The binder, a 117-residue nanobody, covers a surface of a CYTH domain-containing protein from an unclassified Oleiphilus where a helix runs into a loop beside a strand. The patch mixes hydrophobic side chains and accessible backbone with several glutamates.

Target sequence: MPKEIELKLSVVGESLAVLESLEACLSNQGFVLELQRKPLQNIYYDTPDKILNQHRMALRVRKKGDAFIQTLKTKGKSVSGLSERGEWEWELADNKLDISLLEGLDVWPEGMNLESLNAVFETNFVRHQVLIEWQGSEIELAFDQGEVLSKGKCLPIKEIELELMSGEVEALKSLAAVLGQAIHLKASDTSKAERGYSLLAAS

Starting binder sequence: QLQLVESGGGLVQAGGSLRLSCTASGSTYNMGWFRQGPGKEREFVAGISRDSGRTYYVDSVKGRFTISRDNAKNTLYLQMNSLKSEDTAVYYCAATSTFTPRPLDHWGKGTRVTVSS

The predicted pose of the binder on its target:
Amino acid sequence: MPKEIELKLSVVGESLAVLESLEACLSNQGFVLELQRKPLQNIYYDTPDKILNQHRMALRVRKKGDAFIQTLKTKGKSVSGLSERGEWEWELADNKLDISLLEGLDVWPEGMNLESLNAVFETNFVRHQVLIEWQGSEIELAFDQGEVLSKGKCLPIKEIELELMSGEVEALKSLAAVLGQAIHLKASDTSKAERGYSLLAAS
Amino acid sequence: QLQLVESGGGLVQAGGSLRLSCTASGSTYNMGWFRQGPGKEREFVAGISRDSGRTYYVDSVKGRFTISRDNAKNTLYLQMNSLKSEDTAVYYCAATSTFTPRPLDHWGKGTRVTVSS
């Protein structure tokens, strides 16, 4: 089972120049790299009784330019913004959940009915991302800005994610400390999916 | 070993202009200028990417400094206009020799710029 290791940092306050501050911080560290802008549209799926959420799982279909990506994340651990979760990804031919790709996985609770999966909420945000090498590790740095959407309600998305592509977790912490000198950041253990379910429950 | 040699520094009065050059001994990828003022840490001034030609500037020099490059001559330039006393520093050219997600890792020995009032 593939694992995702990342550090999530919420942007504190209403600063309008976070991307500029991030770029300035990276430049001061000696990086001359272009952050790639990627609009991401995501539809999350669950059963009517929210079995995936009850088991701390998340299932989505993401539109990324012309690509469609189905992602299943399993129960993991998150402490002080640092998380580790199992993650499967599949490329899809269109923007529709493909149940056949989920069959045969050994992660489903007893009685799970994959045919009952329906859309439950959305997230729509712009990601500015770049791959960097930091202290011998490869880190995908992303700044996400947009919203979680459910039943006419929304919550903001404004956060930096540092995903460990190779190397040591300590590099994530070290990079976060440097970014925190330029941007007011707070470690966050609340995923975009968890925020979506919180909106769904409040309605 | 990629070598970078800066030139064009000197003494100039406030409000004046200087053009710095940096000649590389071989092919370069991304390039930039850094500076170190008296008693200060080295700071980023300007950068330029090879592929897109996109330029980056520290806020204090935006509108006054222009970075450019001539890939055929392996040369990086910094046009510095409306110079201020706080621009007094040793200016360093930096580059990578190939595409990399690493920071700029080849450095020149620097050229001194002194801005008098």
């Amino acid at each position: 089972m593939p694992k995702e290791i990342e550090l999530k940092l919420s942007v504190v306050g209403e600063s309008l120049a976070v991307l500029e501050s991030l770029e300035a911080c990276l430049s001061n560290q000696g990086f001359v790299l272009e952050l790639q802008r990627k609009p991401l549209q995501n539809i999350y799926y669950d059963t009517p009784d929210k079995i995936l959420n009850q088991h701390r799982m998340a299932l989505r279909v993401r539109k990324k330019g012309d690509a469609f990506i189905q992602t299943l994340k399993t129960k993991g651990k998150s402490v002080s913004g640092l998380s580790e979760r199992g993650e499967w990804e599949w490329e899809l031919a269109d923007n529709k959940l493909d149940i056949s790709l989920l069959e045969g996985l050994d992660v489903w609770p007893e009685g799970m009915n994959l045919e009952s999966l329906n859309a439950v909420f959305e997230t729509n945000f712009v990601r500015h991302q770049v791959l960097i090498e930091w202290q011998g590790s490869e880190i995908e740095l992303a700044f996400d800005q947009g919203e979680v959407l459910s039943k006419g309600k929304c919550l903001p998305i404004k956060e930096i994610e540092l995903e460990l592509m190779s190397g040591e977790v300590e590099a994530l912490k070290s990079l976060a400390a440097v970014l925190g000198q330029a941007i007011h950041l707070k470690a966050s253990d609340t995923s975009k999916a968890e925020r979506g379910y919180s909106l769904l429950a409040a309605s | 070993q990629l070598q970078l040699v800066e030139s064009g520094g000197g003494l100039v009065q406030a409000g004046g202009s200087l053009r710095l050059s940096c000649t590389a001994s071989g092919s370069t990828y991304n390039m930039g200028w850094f500076r170190q003022g008296p008693g200060k840490e080295r700071e980023f001034v300007a950068g330029i990417s090879r592929d897109s030609g996109r330029t980056y500037y520290v806020d204090s020099v935006k509108g006054r400094f222009t970075i450019s490059r001539d890939n055929a001559k392996n040369t990086l330039y910094l046009q510095m206009n409306s110079l201020k006393s706080e621009d007094t520093a040793v200016y360093y050219c930096a580059a990578t020799s190939t595409f990399t997600p690493r920071p700029l890792d080849h450095w020149g020995k620097g050229t001194r710029v002194t801005v008098s009032s």

All structures and outcomes here are computed, with each variant judged by its predicted interface and none by experiment. Numbering is sequential along each chain and follows no antibody scheme.

In the starting design, binder residues P101 to L104 lie across the target's strand and loop. Binder N30, F34, S52 and Y56 also meet the loop, while F44 and R54 reach the helix. This design is the initial running best, and each variant is made from the running best of the moment.

Modeling suggests that, upon changing N to W at position 30 and L to I at position 104, the binder loses much of its affinity for the target. Both original residues rest against target V32, and N30 also hydrogen-bonds to its backbone. The variant cannot be placed reliably on the target. The bulky indole may crowd the loop, but the effects of the two changes cannot be separated.

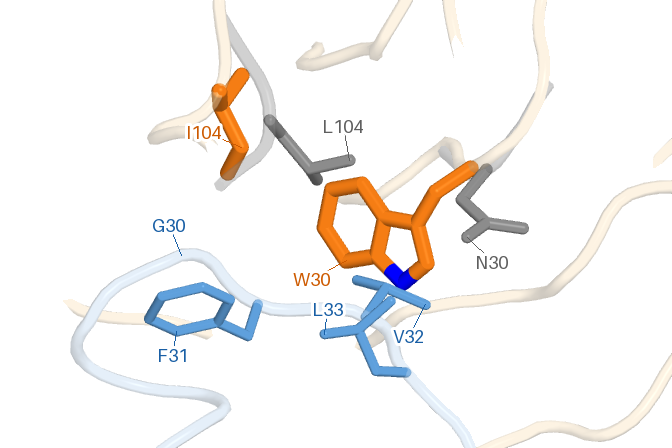
N to W at position 30 and L to I at position 104, laid onto the earlier pose near target G30 to L33, with old side chains gray, new ones orange and target residues blue. In every panel, a dashed line is a polar contact in that particular model; a bond that most other predictions lack is treated as absent in the text.

The interaction made by the variant with L to R at position 104 is predicted to lose much of its strength against the running best. Binder L104 pairs its backbone with that of target G30 and packs against target V32. With arginine, no dependable binding mode emerges, probably because a long, charged side chain is a poor partner for valine.

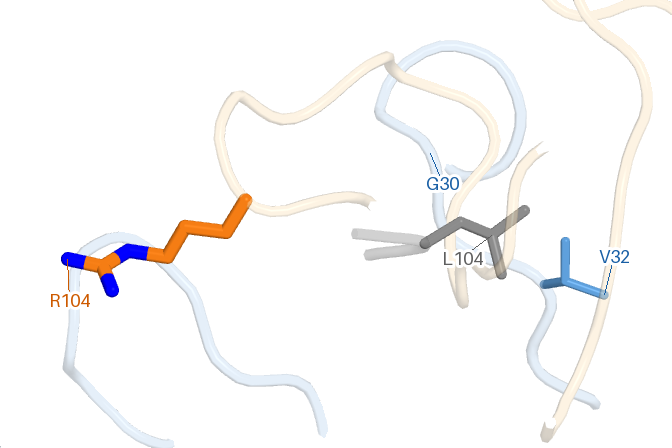
L to R at position 104, laid onto the earlier pose beside target G30 and V32.

For R to G at position 102, the prediction is a large impairment of binding. Binder R102 lies against target E133 and forms a salt bridge with it. Glycine can do neither and makes the backbone more flexible, which may be why the variant finds no settled position.

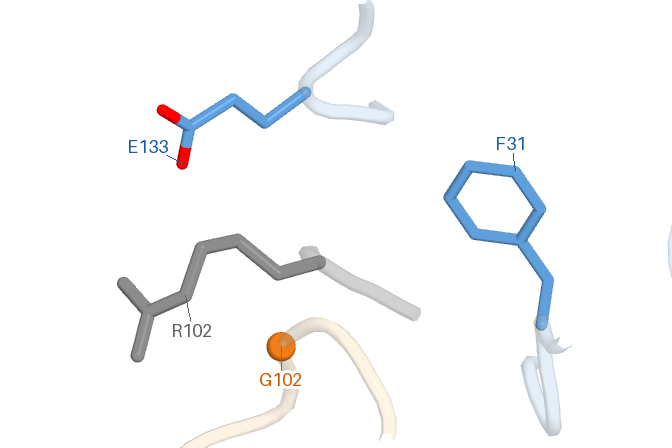
R to G at position 102, superimposed on the earlier pose with target F31 and E133.

One would expect the variant with N to S at position 30 and P to G at position 103 to bind far more weakly than the running best. Binder N30 reaches the backbone of target V32, and the P103 ring sits against target G30 and F31. The new complex is too uncertain to read, though the shorter reach of serine or the loss of the rigid ring could contribute.

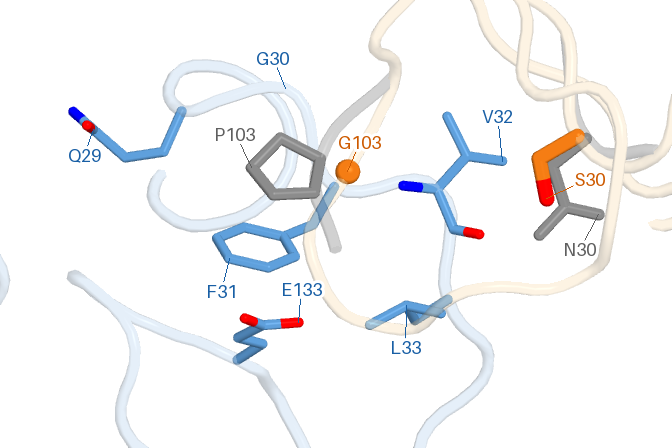
N to S at position 30 and P to G at position 103, laid onto the earlier pose near target Q29 to L33 and E133.

Modeling suggests that changing L to T at position 104 sharply lowers affinity. Leucine's contacts with target G30 and V32 give way to an unresolved interface. Threonine is shorter, more polar and branched close to the backbone, so it plausibly covers the valine less well.

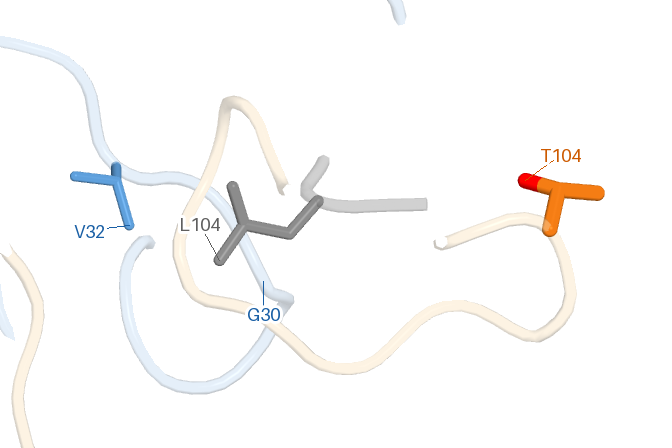
L to T at position 104, superimposed on the earlier pose with target G30 and V32.

With S to G at position 49 and P to G at position 103, the computed interaction is far weaker than that of the running best. Binder S49 only grazes target V32, whereas P103 packs directly against the target loop, and the variant has no trustworthy placement. Loss of the proline is the likelier cause, although it is not tested alone here.

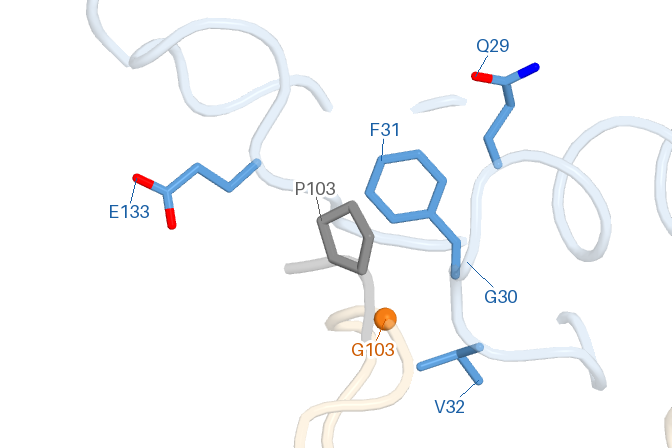
P to G at position 103, with target Q29 to V32 and E133.

For R to Y at position 54, the prediction is a large improvement in binding. Arginine forms a salt bridge with target E23 and touches E34. Tyrosine gives up that bridge, lies along target V32, L33 and E34, and hydrogen-bonds to the L33 backbone. An aromatic ring with a polar tip appears to suit this partly hydrophobic loop better than a flexible cation does.

Nearby, binder Y56 shifts from target V32 to the helix residues E23 and S27, binder P101 gains contact with target L33, and binder S52 loses its hydrogen bond to target E34. This variant becomes the running best.

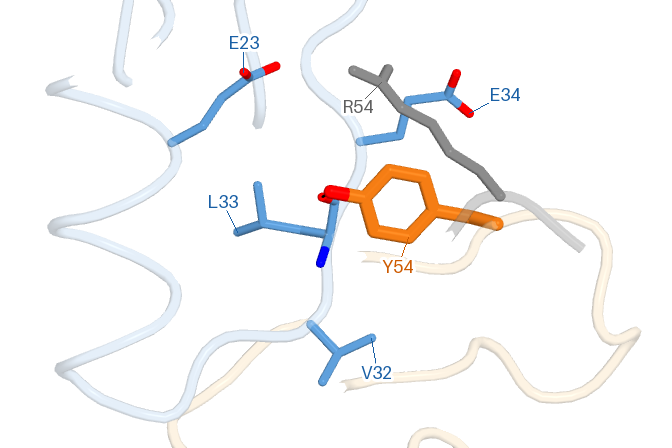
R to Y at position 54, with target E23, V32, L33 and E34.

One would expect the variant with S to D at position 49 and R to N at position 102 to bind far more weakly than the running best. Asparagine cannot replace the salt bridge to target E133, and aspartate puts a charge where serine just brushes target V32. No credible complex is obtained. Both changes make the binder more negative, which may be unfavorable against an acidic patch.

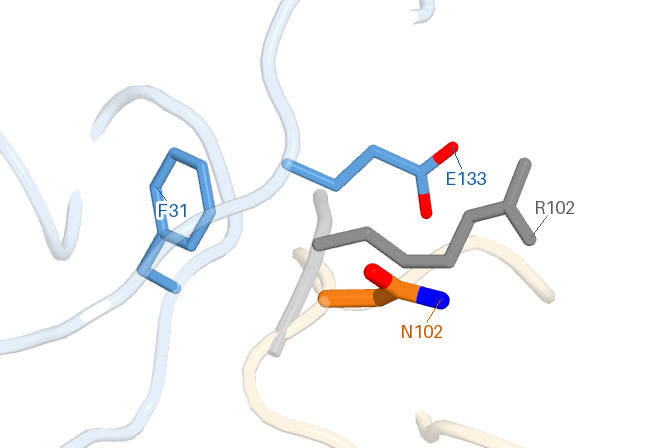
R to N at position 102, with target F31 and E133.

Modeling suggests that, upon changing Y to K at position 56 and R to H at position 102, the binder loses affinity. In the running best, Y56 packs against target E23 and S27 and hydrogen-bonds to the A24 backbone. Lysine exchanges all of this for a salt bridge with E23. Histidine still touches target E133 but forms no salt bridge. Binder F34 and F44 pick up contacts with target N28, apparently without offsetting the losses.

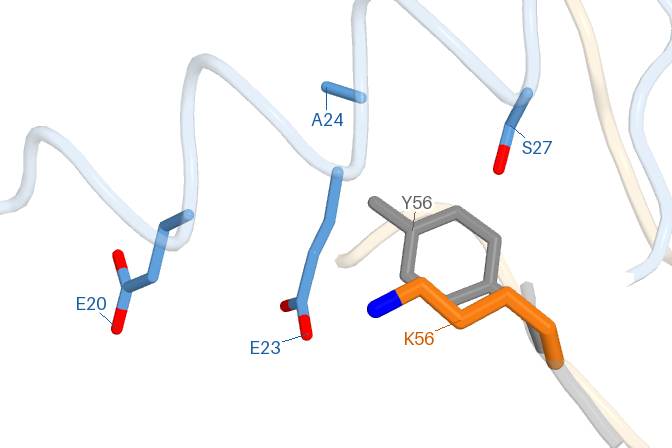
Y to K at position 56, with target E20, E23, A24 and S27.

The interaction made by the variant with T to M at position 100 is predicted to gain strength over the running best. Threonine scarcely reaches target E133, whereas methionine lies across target L131, I132, E133 and E138. Its long, flexible, nonpolar side chain probably buries strand surface that threonine leaves open, perhaps including the aliphatic parts of the glutamates. The change is carried forward.

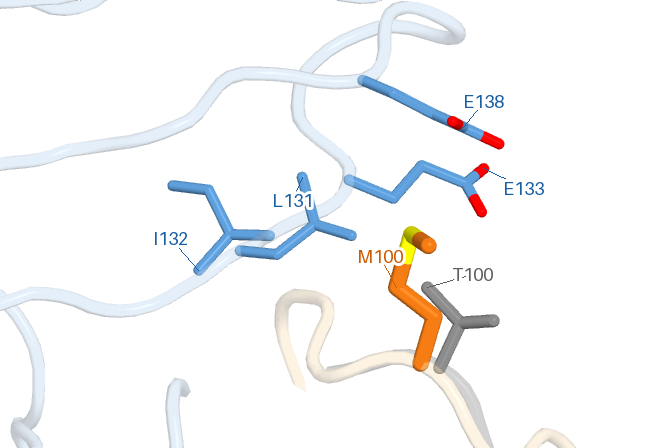
T to M at position 100, with target L131, I132, E133 and E138.

For Y to I at position 54, the prediction is impaired binding. Isoleucine makes only glancing contact with target L33 and E34, without tyrosine's packing on V32 or its hydrogen bond to the L33 backbone. Binder Y56 also loses contact with target E23. Hydrophobicity alone thus seems insufficient at this position.

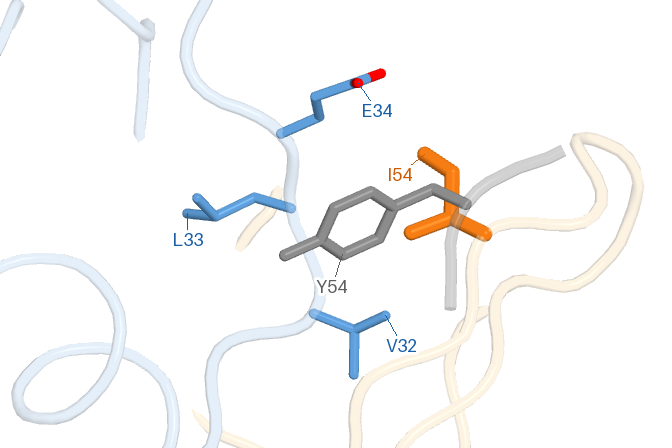
Y to I at position 54, with target V32, L33 and E34.

One would expect the variant with P to R at position 103 to bind far more weakly than the running best. The proline now rests against target F31 and W134. Arginine keeps both contacts and adds hydrogen bonds to target Q29 and its backbone, while binder F34 loses its contact with target G30. These contacts do not explain so large a drop, which may instead reflect proline's role in holding the binder loop in shape.

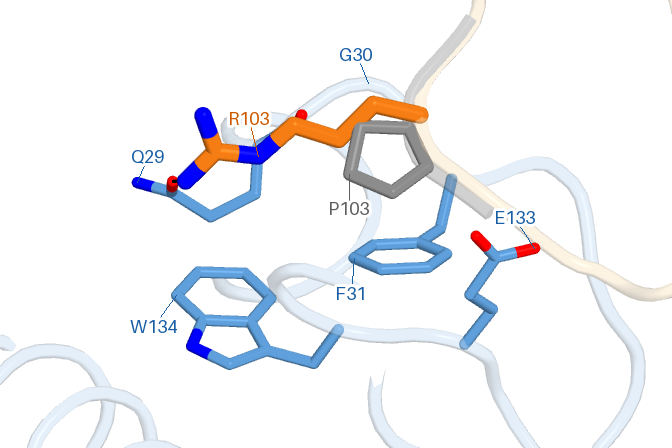
P to R at position 103, with target Q29, G30, F31, E133 and W134.

Modeling suggests that changing I to Y at position 48 costs the binder affinity. Neither side chain makes more than marginal contact with target V32, but binder Y54 loses its packing on that valine and its hydrogen bond to the target L33 backbone. The larger ring seems to act indirectly, by disturbing how Y54 sits.

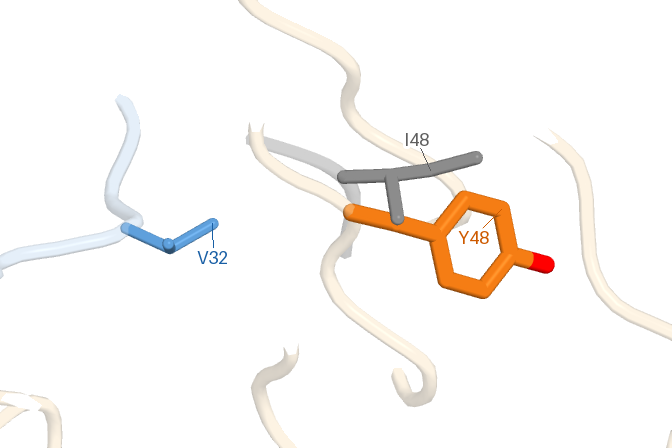
I to Y at position 48, with target V32.

With Y to R at position 54 and P to S at position 103, the modeled interaction falls far below that of the running best. The changes remove both the tyrosine lying along target V32 to E34 and the proline against target F31 and W134, and the binder's placement becomes uncertain. Arginine has already ranked below tyrosine at position 54, but the share due to each change is unknown.

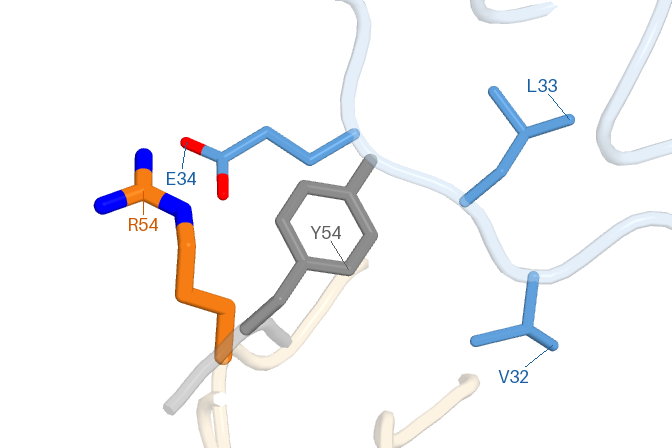
Y to R at position 54, laid onto the earlier pose beside target V32, L33 and E34.

For N to L at position 30 together with P to M at position 103, the prediction is a severe impairment. Leucine's side chain cannot hydrogen-bond to the target V32 backbone, and methionine lacks the constrained ring that meets target F31 and W134. With no reliable structure for the variant, neither change can be singled out.

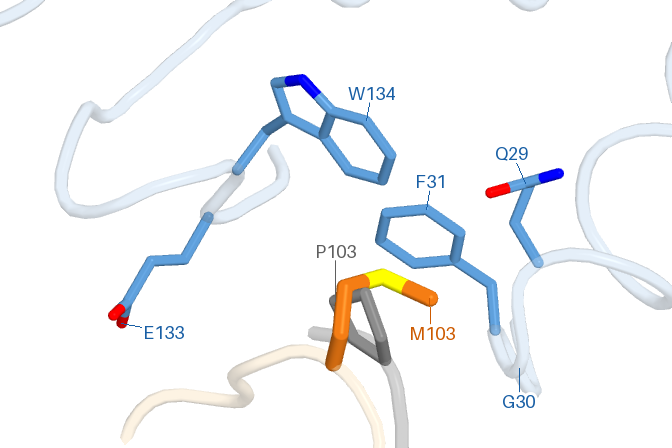
P to M at position 103, superimposed on the earlier pose with target Q29 to F31, E133 and W134.

One would expect the variant with N to A at position 30 and F to R at position 99 to bind more tightly than the running best. Alanine keeps the packing against target V32 but gives up the hydrogen bond to its backbone. Neither residue at position 99 makes a lasting contact with the target, so the contacts do not account for the gain. Added positive charge might complement the acidic surface, but neither change is tested alone. Both are carried forward.

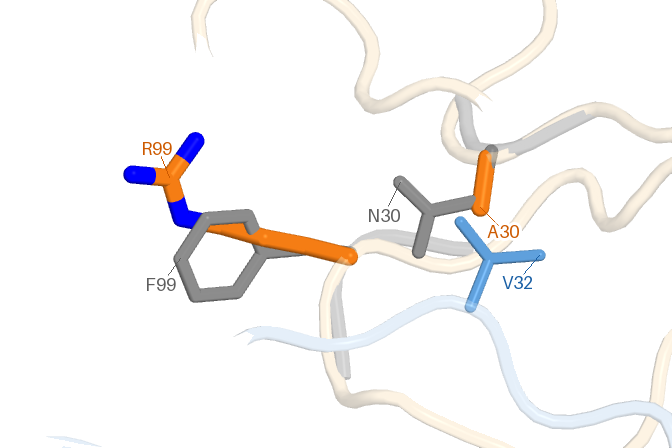
N to A at position 30 and F to R at position 99, with target V32.

Modeling suggests that, upon changing P to S at position 103, the binder loses a great deal of affinity. Proline's packing against target F31 and W134 gives way to a complex with no well-defined arrangement. Small, polar serine presumably offers less to these aromatic residues and leaves the binder loop freer to move.

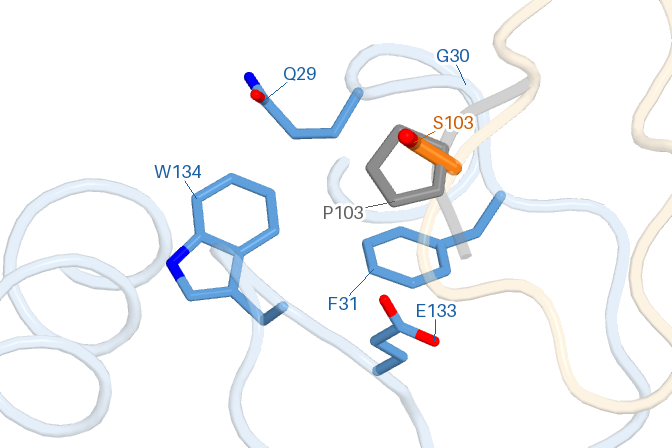
P to S at position 103, laid onto the earlier pose near target Q29 to F31, E133 and W134.

The best design overall combines N to A at position 30, R to Y at position 54, F to R at position 99 and T to M at position 100. Its interface is modeled with confidence, and its predicted binding is far better than that of the start.

Best design sequence: QLQLVESGGGLVQAGGSLRLSCTASGSTYAMGWFRQGPGKEREFVAGISRDSGYTYYVDSVKGRFTISRDNAKNTLYLQMNSLKSEDTAVYYCAATSTRMPRPLDHWGKGTRVTVSS

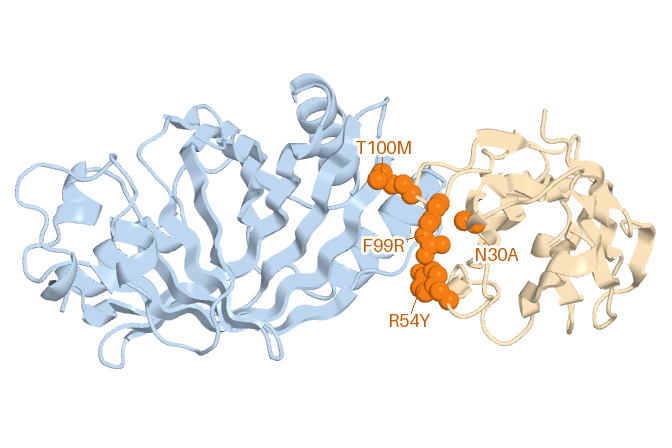
The whole final complex, with the target pale blue, the binder pale orange and the side chains that differ from the start as orange spheres.

Against this target, the predictions favor a binder that covers the loop and adjacent strand with well-fitted side chains while pairing with their backbones, as binder P101 does with target E133 and binder L104 with target G30. They favor a long nonpolar methionine at position 100 over the strand surface, arginine at 102 for the salt bridge to target E133, proline at 103 against target F31 and W134, and leucine at 104 against target V32. Tyrosine at 54 supplies both packing and a hydrogen bond along the target loop, supported by binder F34 on that loop and F44 and Y56 on the helix. Alanine suffices at position 30, at least alongside arginine at 99.

The predictions disfavor arginine or isoleucine at binder position 54, tyrosine at 48, glycine at 102, and arginine or threonine at 104. Every variant that replaces P103 fares far worse, even one that adds hydrogen bonds, so extra polar contacts appear to be a poor exchange for the shape and fit of this binder loop.